The target is a universal stress protein from Gammaproteobacteria, or possibly one domain of it. The structures and outcomes described here all come from computation, and none has been measured.

Target sequence: MTRYRHVLAAVDFSEATDPVAGQALDLARRYEAELTFLHVLEYVPPLDLGYEPVVAPDWLPDEQELLAAARARLEELAGRLGAREAHLRAEWGHPRSDVVRLAEEAGADLIVLGSHGRRGLTRLLGSTADAVLHSARCDVLAVRIG

Starting binder: MSREEILEEFLEEVEDSPSLSRKTKIKLAELYQYFKYLPPDEEAVDNFVEYAAKHGSDPEEARRYASELLEIFRQ

Structure prediction before any mutation:
């Protein structure tokens, strides 16, 4: 019988977020496991590869403001679900690779994430879910939405 | 159609747009990121259109794209 000790929900603040986090919370409580809600903010692709400190224009948020907003969304999610025990992590990165990396760093032995299919039968998983299933060294639960 | 599907189609259309410069397309992607995490805001749309005009993009088309983006995030 599998005994999970740390469940990590990777959420993207989509329609899938509450079902994914709720499933992770339920499993964490059933296994008496630690729980983490993780969001990875995706970098906008930079076309200026000569990276210099860039002053964000006054009308756009900077990286720290976006990070703080993501953290606030995770707190709001935990509040809606009554998940006071959840560890909340927001990190800049690349979801396709960094969900697995951050789950390993946290010691998670189950990753819970959402999946969606394109209309029709050619695709059942999102690109992040596909990448995580390919590379994760722990169990992965893809929560079906819709 | 889910919001994610609508956004995917929108971003594909923007990428292929002949009326927006490369700099403007990048700035629109930054506006998308703003609206993803923070309350959407018409002042940001106005500033984006001004940026687009200064960087070789049709301001009418820029406003059309940014207004559509705003409406997607407002619901």
């Amino acid at each position: 019988m599998t005994r999970y000790r740390h469940v990590l929900a990777a959420v993207d603040f989509s329609e899938a977020t509450d079902p994914v986090a709720g499933q992770a919370l339920d499993l964490a409580r059933r296994y008496e496991a630690e729980l983490t809600f993780l969001h990875v903010l995706e970098y906008v692709p930079p076309l200026d590869l000569g990276y210099e400190p860039v002053v964000a224009p006054d009308w756009l948020p900077d990286e720290q403001e976006l990070l703080a907003a993501a953290r606030a969304r995770l707190e709001e999610l935990a509040g809606r679900l009554g998940a006071r025990e959840a560890h909340l992590r927001a990190e800049w990165g690349h979801p396709r690779s960094d969900v697995v990396r951050l789950a390993e760093e946290a010691g998670a032995d189950l990753i819970v994430l959402g999946s969606h299919g394109r209309r029709g039968l050619t695709r059942l998983l999102g690109s992040t879910a596909d990448a995580v299933l390919h590379s994760a060294r722990c169990d992965v639960l893809a929560v079906r939405i819709g | 159609m889910s919001r994610e599907e609508i956004l995917e189609e929108f971003l594909e259309e923007v990428e292929d747009s002949p009326s927006l410069s490369r700099k403007t397309k990048i700035k629109l992607a930054e506006l998308y990121q703003y609206f993803k995490y923070l309350p959407p805001d018409e002042e940001a749309v106005d500033n984006f259109v001004e940026y687009a005009a200064k960087h070789g993009s049709d301001p009418e088309e820029a406003r059309r794209y940014a207004s559509e983006l705003l409406e997607i995030f407002r619901q």

The site combines a pocket, lined by the target's Phe13, His39, Leu41, Leu66 and Ala70, with a long, largely hydrophobic loop running from Val44 to Pro61. The binder engages both mainly through its second helix, while its third helix meets the target's Trp59.

## K36W and N47K

The mutant carrying K36W and N47K is a better predicted binder than the starting design. At the end of the binder's second helix, Trp36 keeps the backbone hydrogen bond to the target's Arg73, adds one to the backbone of Asp12 and rests against Ser14. Binder Lys47, like the asparagine before it, lies against target Trp59. The new contacts point to the tryptophan, although it is not tested alone. This mutant becomes the current lead.

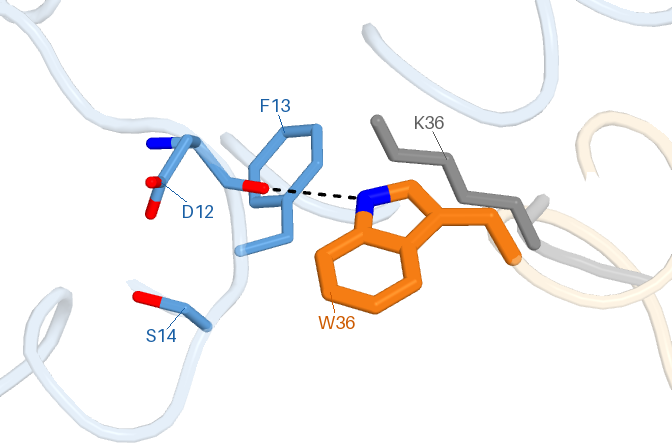
K36W beside target Asp12, Phe13 and Ser14, with the old side chain in gray, the new one in orange and target residues in blue. Throughout, dashed lines are the polar contacts of just the one model drawn; the text follows the consensus of the predictions, so the two can differ.

## S2D, Y37F and K47F

With S2D, Y37F and K47F, predicted affinity is far lower. The mutant cannot be placed reliably on the target, so its contacts are unknown. In the lead, binder Ser2 is peripheral, whereas Tyr37 fills the pocket and hydrogen-bonds to target His39. Removing its hydroxyl is a plausible cause, but the other substitutions may contribute.

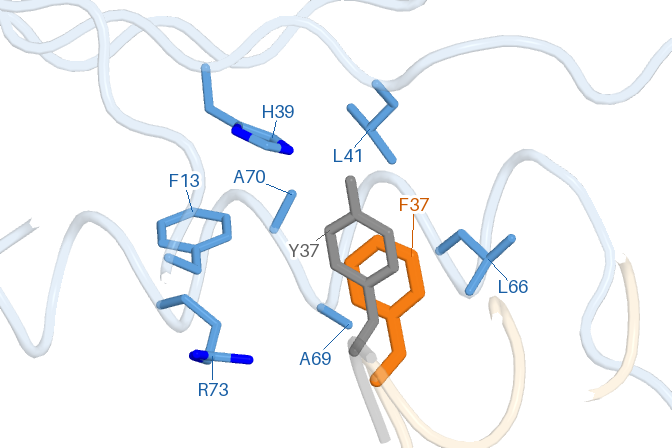
Y37F, overlaid on the earlier design's pose, among target Phe13, His39, Leu41, Leu66 and Ala70.

## E15L, K27I and E30K

Combining E15L, K27I and E30K gives a better predicted binder. In the binder's first helix, Leu15 reaches target Leu47, where glutamate had no lasting partner. In the second, Ile27 extends a contact with target Trp59 to Val54, Pro57 and Leu60, and Lys30 adds Ala56 to Val44 and Leu60. Binder Tyr51 also gains target Pro57. Fuller nonpolar coverage of the loop probably explains the gain, and all three substitutions pass into the current lead.

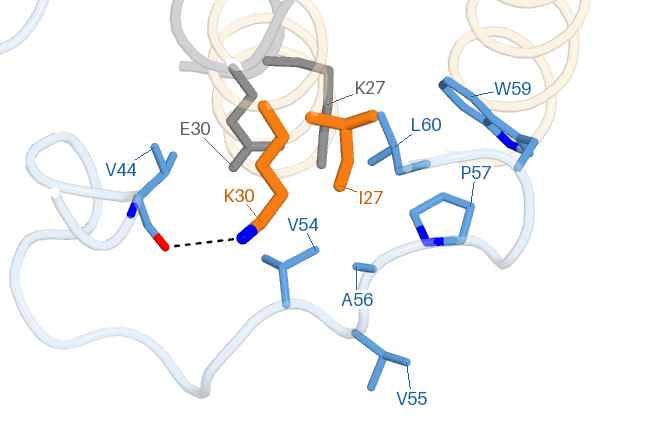
K27I and E30K along the target loop bearing Val44, Val54, Ala56, Pro57, Trp59 and Leu60.

## Y32F, Q33F and K47M

Predicted affinity falls with Y32F, Q33F and K47M. Binder Gln33 hydrogen-bonds to the backbone of target Glu42 and lies against Val44, Leu66 and Trp92. Phenylalanine cannot form that bond and retains only Val44, making it the likeliest cause. Binder position 32 stays off the interface, and Met47 still meets target Trp59.

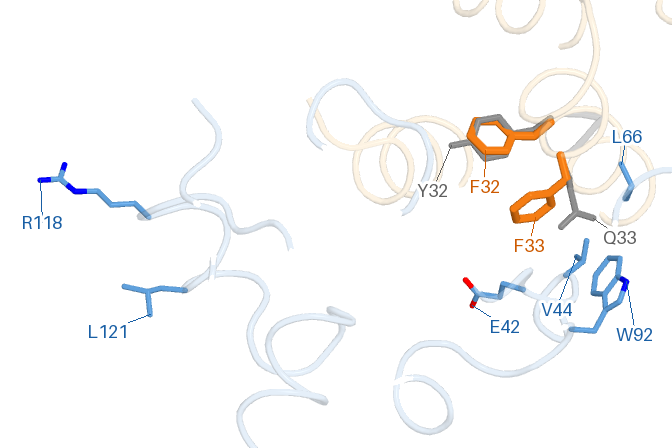
Q33F and Y32F near target Glu42, Val44, Leu66 and Trp92.

## E4D, L11M and I26T

E4D, L11M and I26T leave predicted affinity essentially unchanged. Binder Thr26 preserves the contact with target Val54 and adds a hydrogen bond to the backbone of Leu47. Binder Asp4 gives up target Ser14 and stays near the like charge of Glu15, while position 11 remains unengaged. The effects may be small or may cancel, and the current lead is kept.

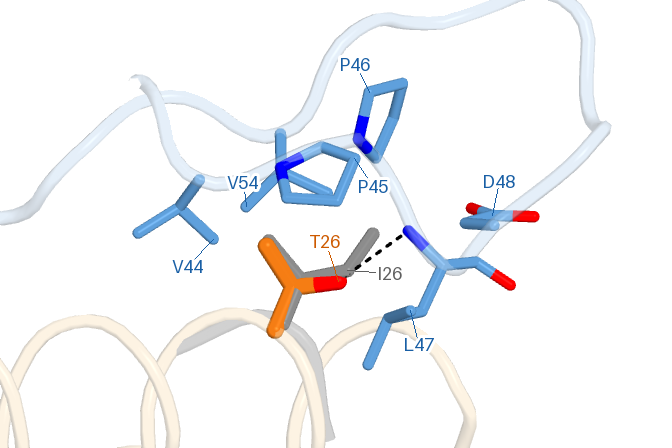
I26T beside target Leu47 and Val54.

## E8N and Y34G

The E8N and Y34G mutant is a poorer predicted binder. Binder position 8 has no steady partner before or after. The ring of binder Tyr34, however, covers target Leu60 and Pro61, whereas glycine only grazes Pro61 and Leu66. Glycine also tends to destabilize helices, so both packing and fold may suffer.

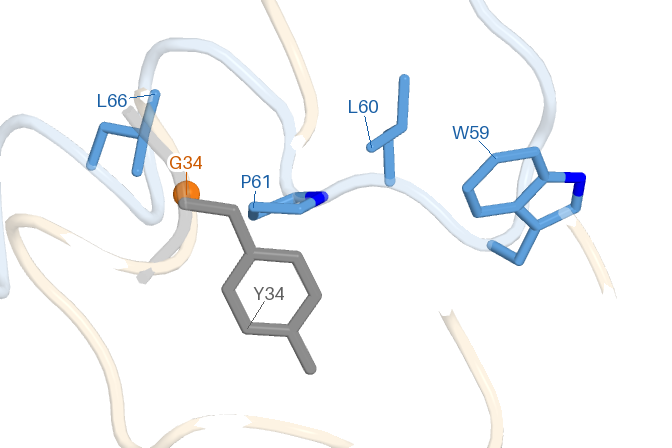
Y34G opposite target Leu60, Pro61 and Leu66.

## E12Q, L31F and Q33R

Together, E12Q, L31F and Q33R lower predicted affinity sharply. Binder Arg33 keeps the bond to target Glu42 but loses Leu66. Binder Phe31 presses more closely on target Trp59 and Leu60 than leucine did, while its neighbor Lys30 loses Leu60 and Glu4 loses target Ser14. Since binder position 12 makes no contact, the two larger side chains may be disturbing the fit.

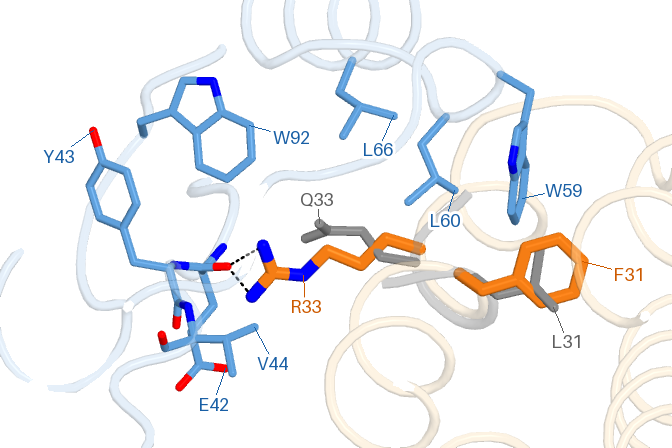
Q33R and L31F with target Glu42, Val44, Trp59, Leu60, Leu66 and Trp92.

## L11F, L31V and F48I

A far poorer predicted binder results from L11F, L31V and F48I. Binder Val31 and Ile48 both touch target Trp59, Phe11 reaches target Leu47, and Arg22 gains a salt bridge to target Glu52. Yet binder Ile27 loses target Val54 and Leu60, and Glu4 loses Ser14. Two smaller, β-branched residues may reshape the surface that holds the loop.

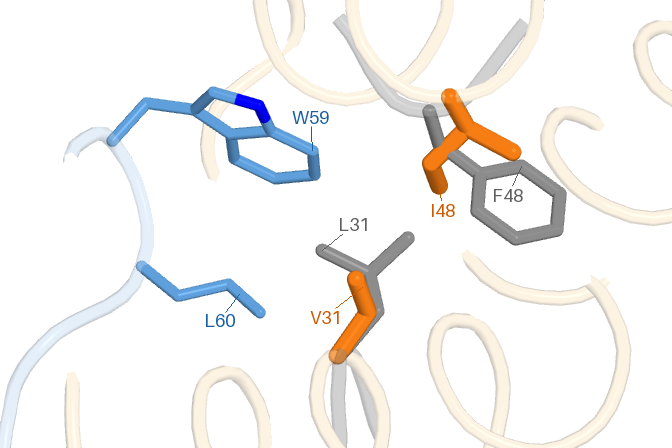
L31V and F48I beside target Trp59 and Leu60.

## Q33S and Y37F

Predicted affinity is far lower with Q33S and Y37F. Binder Phe37 keeps the tyrosine's nonpolar contacts in the pocket but cannot hydrogen-bond to target His39. Binder Ser33 loses the bond to target Glu42 and the contact with Trp92, and only brushes Val44 and Leu66. Filling the pocket thus seems insufficient without these neighboring interactions, although their separate shares are unknown.

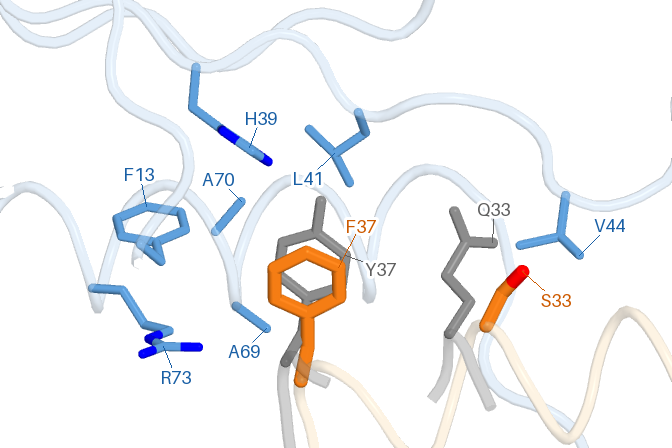
Y37F and Q33S near target Phe13, His39, Leu41, Val44 and Ala70.

## E4D and L31M

Pairing E4D with L31M yields a poorer predicted binder. Binder Asp4 again loses target Ser14, and Met31 settles against target Trp59. Binder Leu11 replaces Leu15 against target Leu47, and new contacts form with target Pro45 and Glu52. Because E4D appeared earlier without a net penalty, suspicion falls on L31M, but the contacts offer no clear explanation.

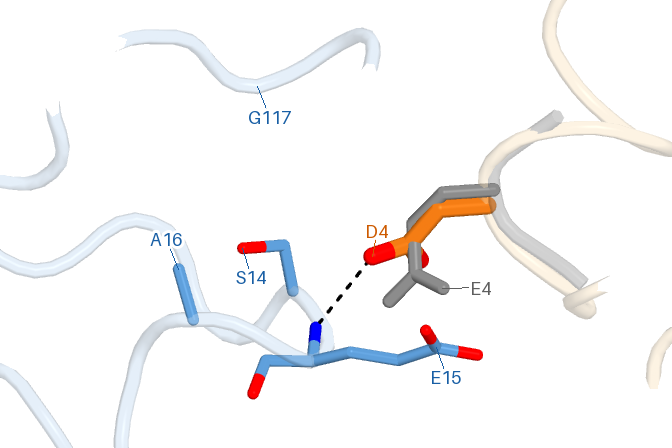
E4D beside target Ser14 and Glu15.

## L11D, A29L and L38W

Predicted affinity drops with L11D, A29L and L38W. In the loop after the binder's second helix, Trp38 adds target Glu65 and Leu66 to Pro61 and Ala69. Binder Leu29 meets target Val44 and Leu121, and Asp11 skims Gly120 and Leu121. Meanwhile, the binder's Glu4, Leu15 and Ile27 lose the target's Ser14, Leu47 and Leu60, respectively, suggesting that the added bulk displaces existing contacts.

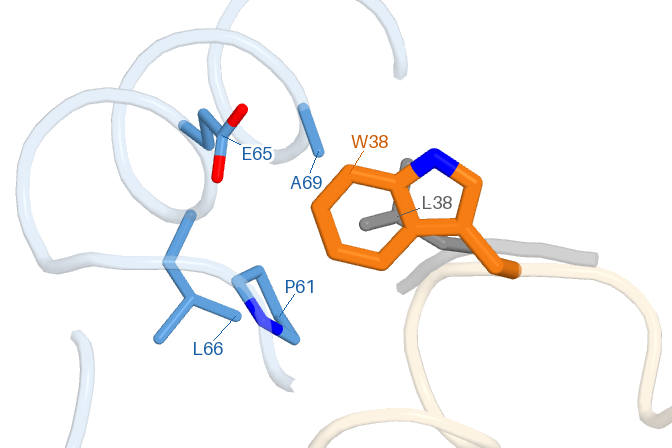
L38W against target Pro61, Glu65, Leu66 and Ala69.

## E12D, A29G and Y37H

The mutant with E12D, A29G and Y37H is a much poorer predicted binder. Binder His37 retains target Leu41 and Leu66 and forms a backbone hydrogen bond to Arg73, but loses Phe13, Ala70 and His39. The smaller ring probably underfills the pocket. Binder Gly29 gives up only faint contacts but may weaken the helix, and Asp12 has no partner.

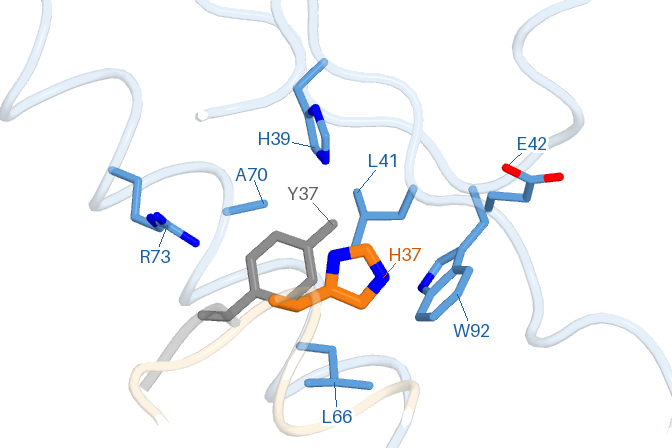
Y37H with target His39, Leu41, Leu66, Ala70 and Arg73.

## E8K, L31M and L38A

E8K, L31M and L38A reduce predicted affinity greatly. Binder Ala38 no longer reaches target Pro61 and Ala69, presumably leaving that nonpolar patch uncovered. Binder Met31 lies against target Trp59 and Leu60, Lys8 finds no partner, and the first helix loses target Ser14 and Leu47. As L31M also featured in an earlier decline, the alanine may not be solely responsible.

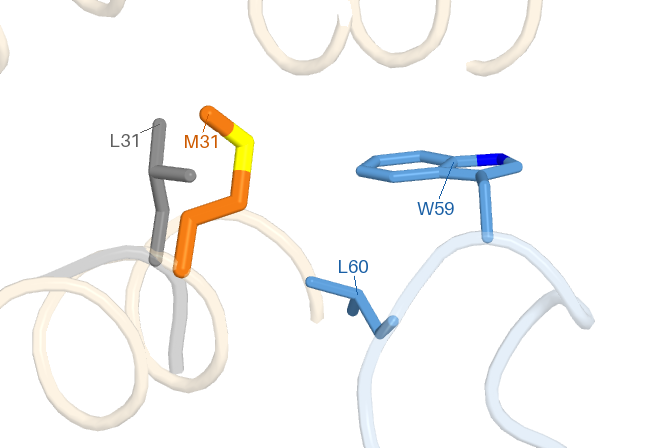
L31M next to target Trp59 and Leu60.

## R22H and K47R

With R22H and K47R, predicted affinity is about the same. Binder position 22 only skirts target Leu47 with either side chain, and binder Arg47 lies against target Trp59 as lysine did. Both positions appear tolerant of these exchanges, and the current lead stands.

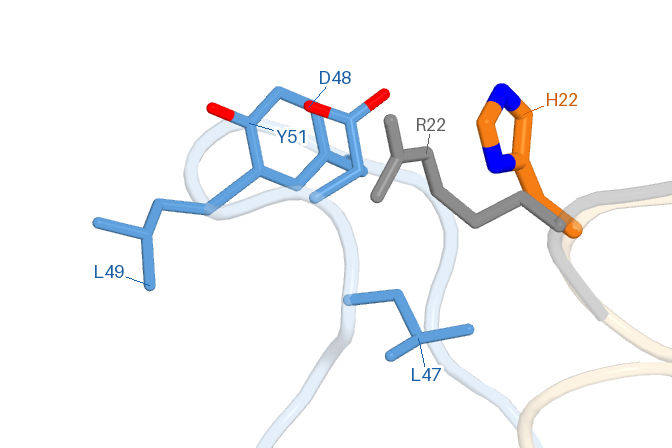
R22H near target Leu47 and Leu49.

## E8L, W36E and A44R

Introducing E8L, W36E and A44R makes a poorer predicted binder. Binder Glu36 keeps the backbone bond to target Arg73 and gains a salt bridge to Arg118, but loses Asp12 and Ser14. Binder Leu8 reaches target Arg119 and Arg44 bonds to the backbone of target Trp59, while Ile27 loses target Leu60. The new interactions apparently fail to compensate, consistent with a useful role for binder Trp36.

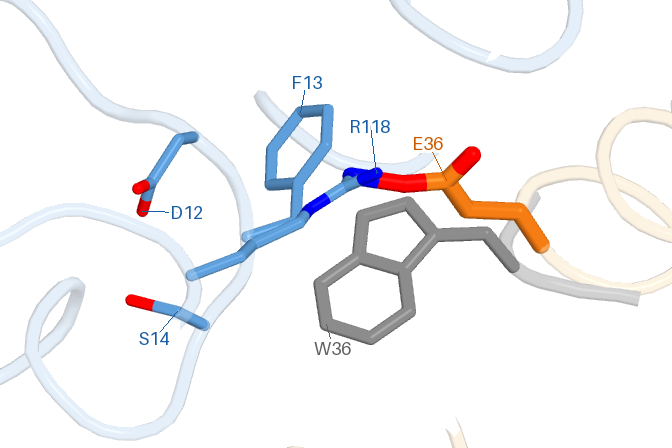
W36E among target Asp12, Phe13, Ser14 and Arg118.

## R3E and Y34E

Predicted affinity is lower for R3E with Y34E. Binder position 3 stays at the fringe of target Glu15, though now with a like charge. Binder Glu34 keeps target Pro61 but loses Leu60. As with glycine, removing the ring probably leaves this hydrophobic surface poorly covered.

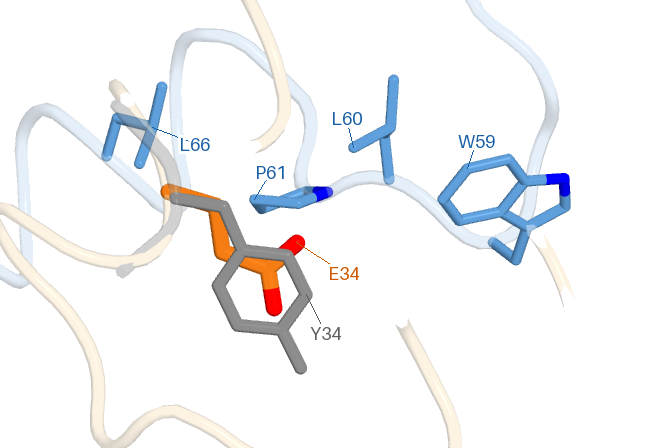
Y34E facing target Trp59, Leu60, Pro61 and Leu66.

## E12D and L15M

E12D and L15M produce no appreciable change in predicted affinity. Binder position 12 remains off the interface, and Met15 loses the leucine's contact with target Leu47. That contact therefore seems dispensable, hinting that the earlier gain owed more to K27I and E30K. Neither new substitution is retained.

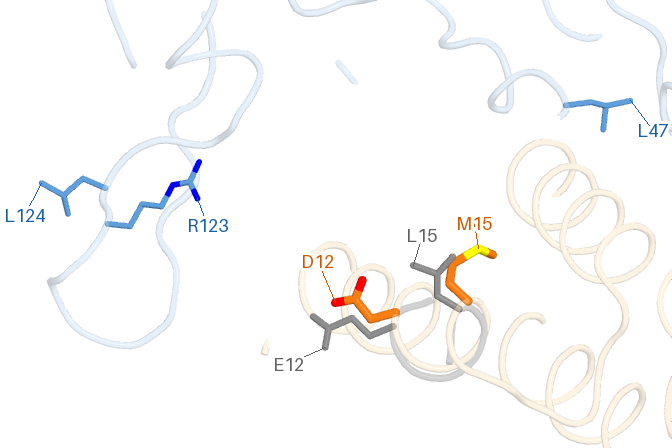
L15M and E12D with target Leu47, Arg123 and Leu124.

## What the target asks of a binder

The best design overall carries E15L, K27I, E30K, K36W and N47K. It is a far better predicted binder than the starting design, and its interface is modelled with confidence.

Final binder: MSREEILEEFLEEVLDSPSLSRKTKIILAKLYQYFWYLPPDEEAVDKFVEYAAKHGSDPEEARRYASELLEIFRQ

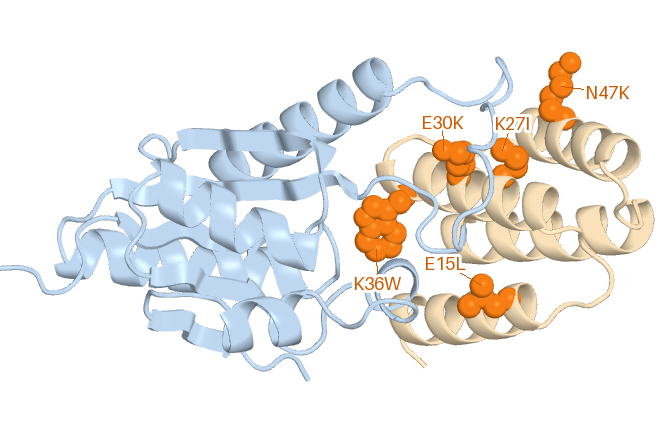
The final complex, with the target in pale blue, the binder in pale orange and side chains that differ from the start as orange spheres.

The predictions favor an interface centered on the binder's second helix, although every mutant combines substitutions and individual roles are inferred. Binder position 37 suits tyrosine, which fills the pocket and bonds to target His39. Position 33 suits glutamine, which bonds to the backbone of target Glu42 while touching Leu66 and Trp92. Tryptophan at 36 extends the interface to target Asp12 and Ser14.

Along the target's loop, the predictions favor nonpolar coverage from the binder's Ile27, Tyr34, Leu38, Phe48 and Tyr51 and from the long side chain of Lys30. Binder positions 12, 15, 22, 26 and 47 appear more forgiving. Replacing the binder's Tyr37, Gln33 or Tyr34, resizing Leu38 and putting glycine in the second helix are all disfavored, as is altering Leu31 despite its slight contact with the target. Extra contacts are not predicted to help when they come at the expense of established ones.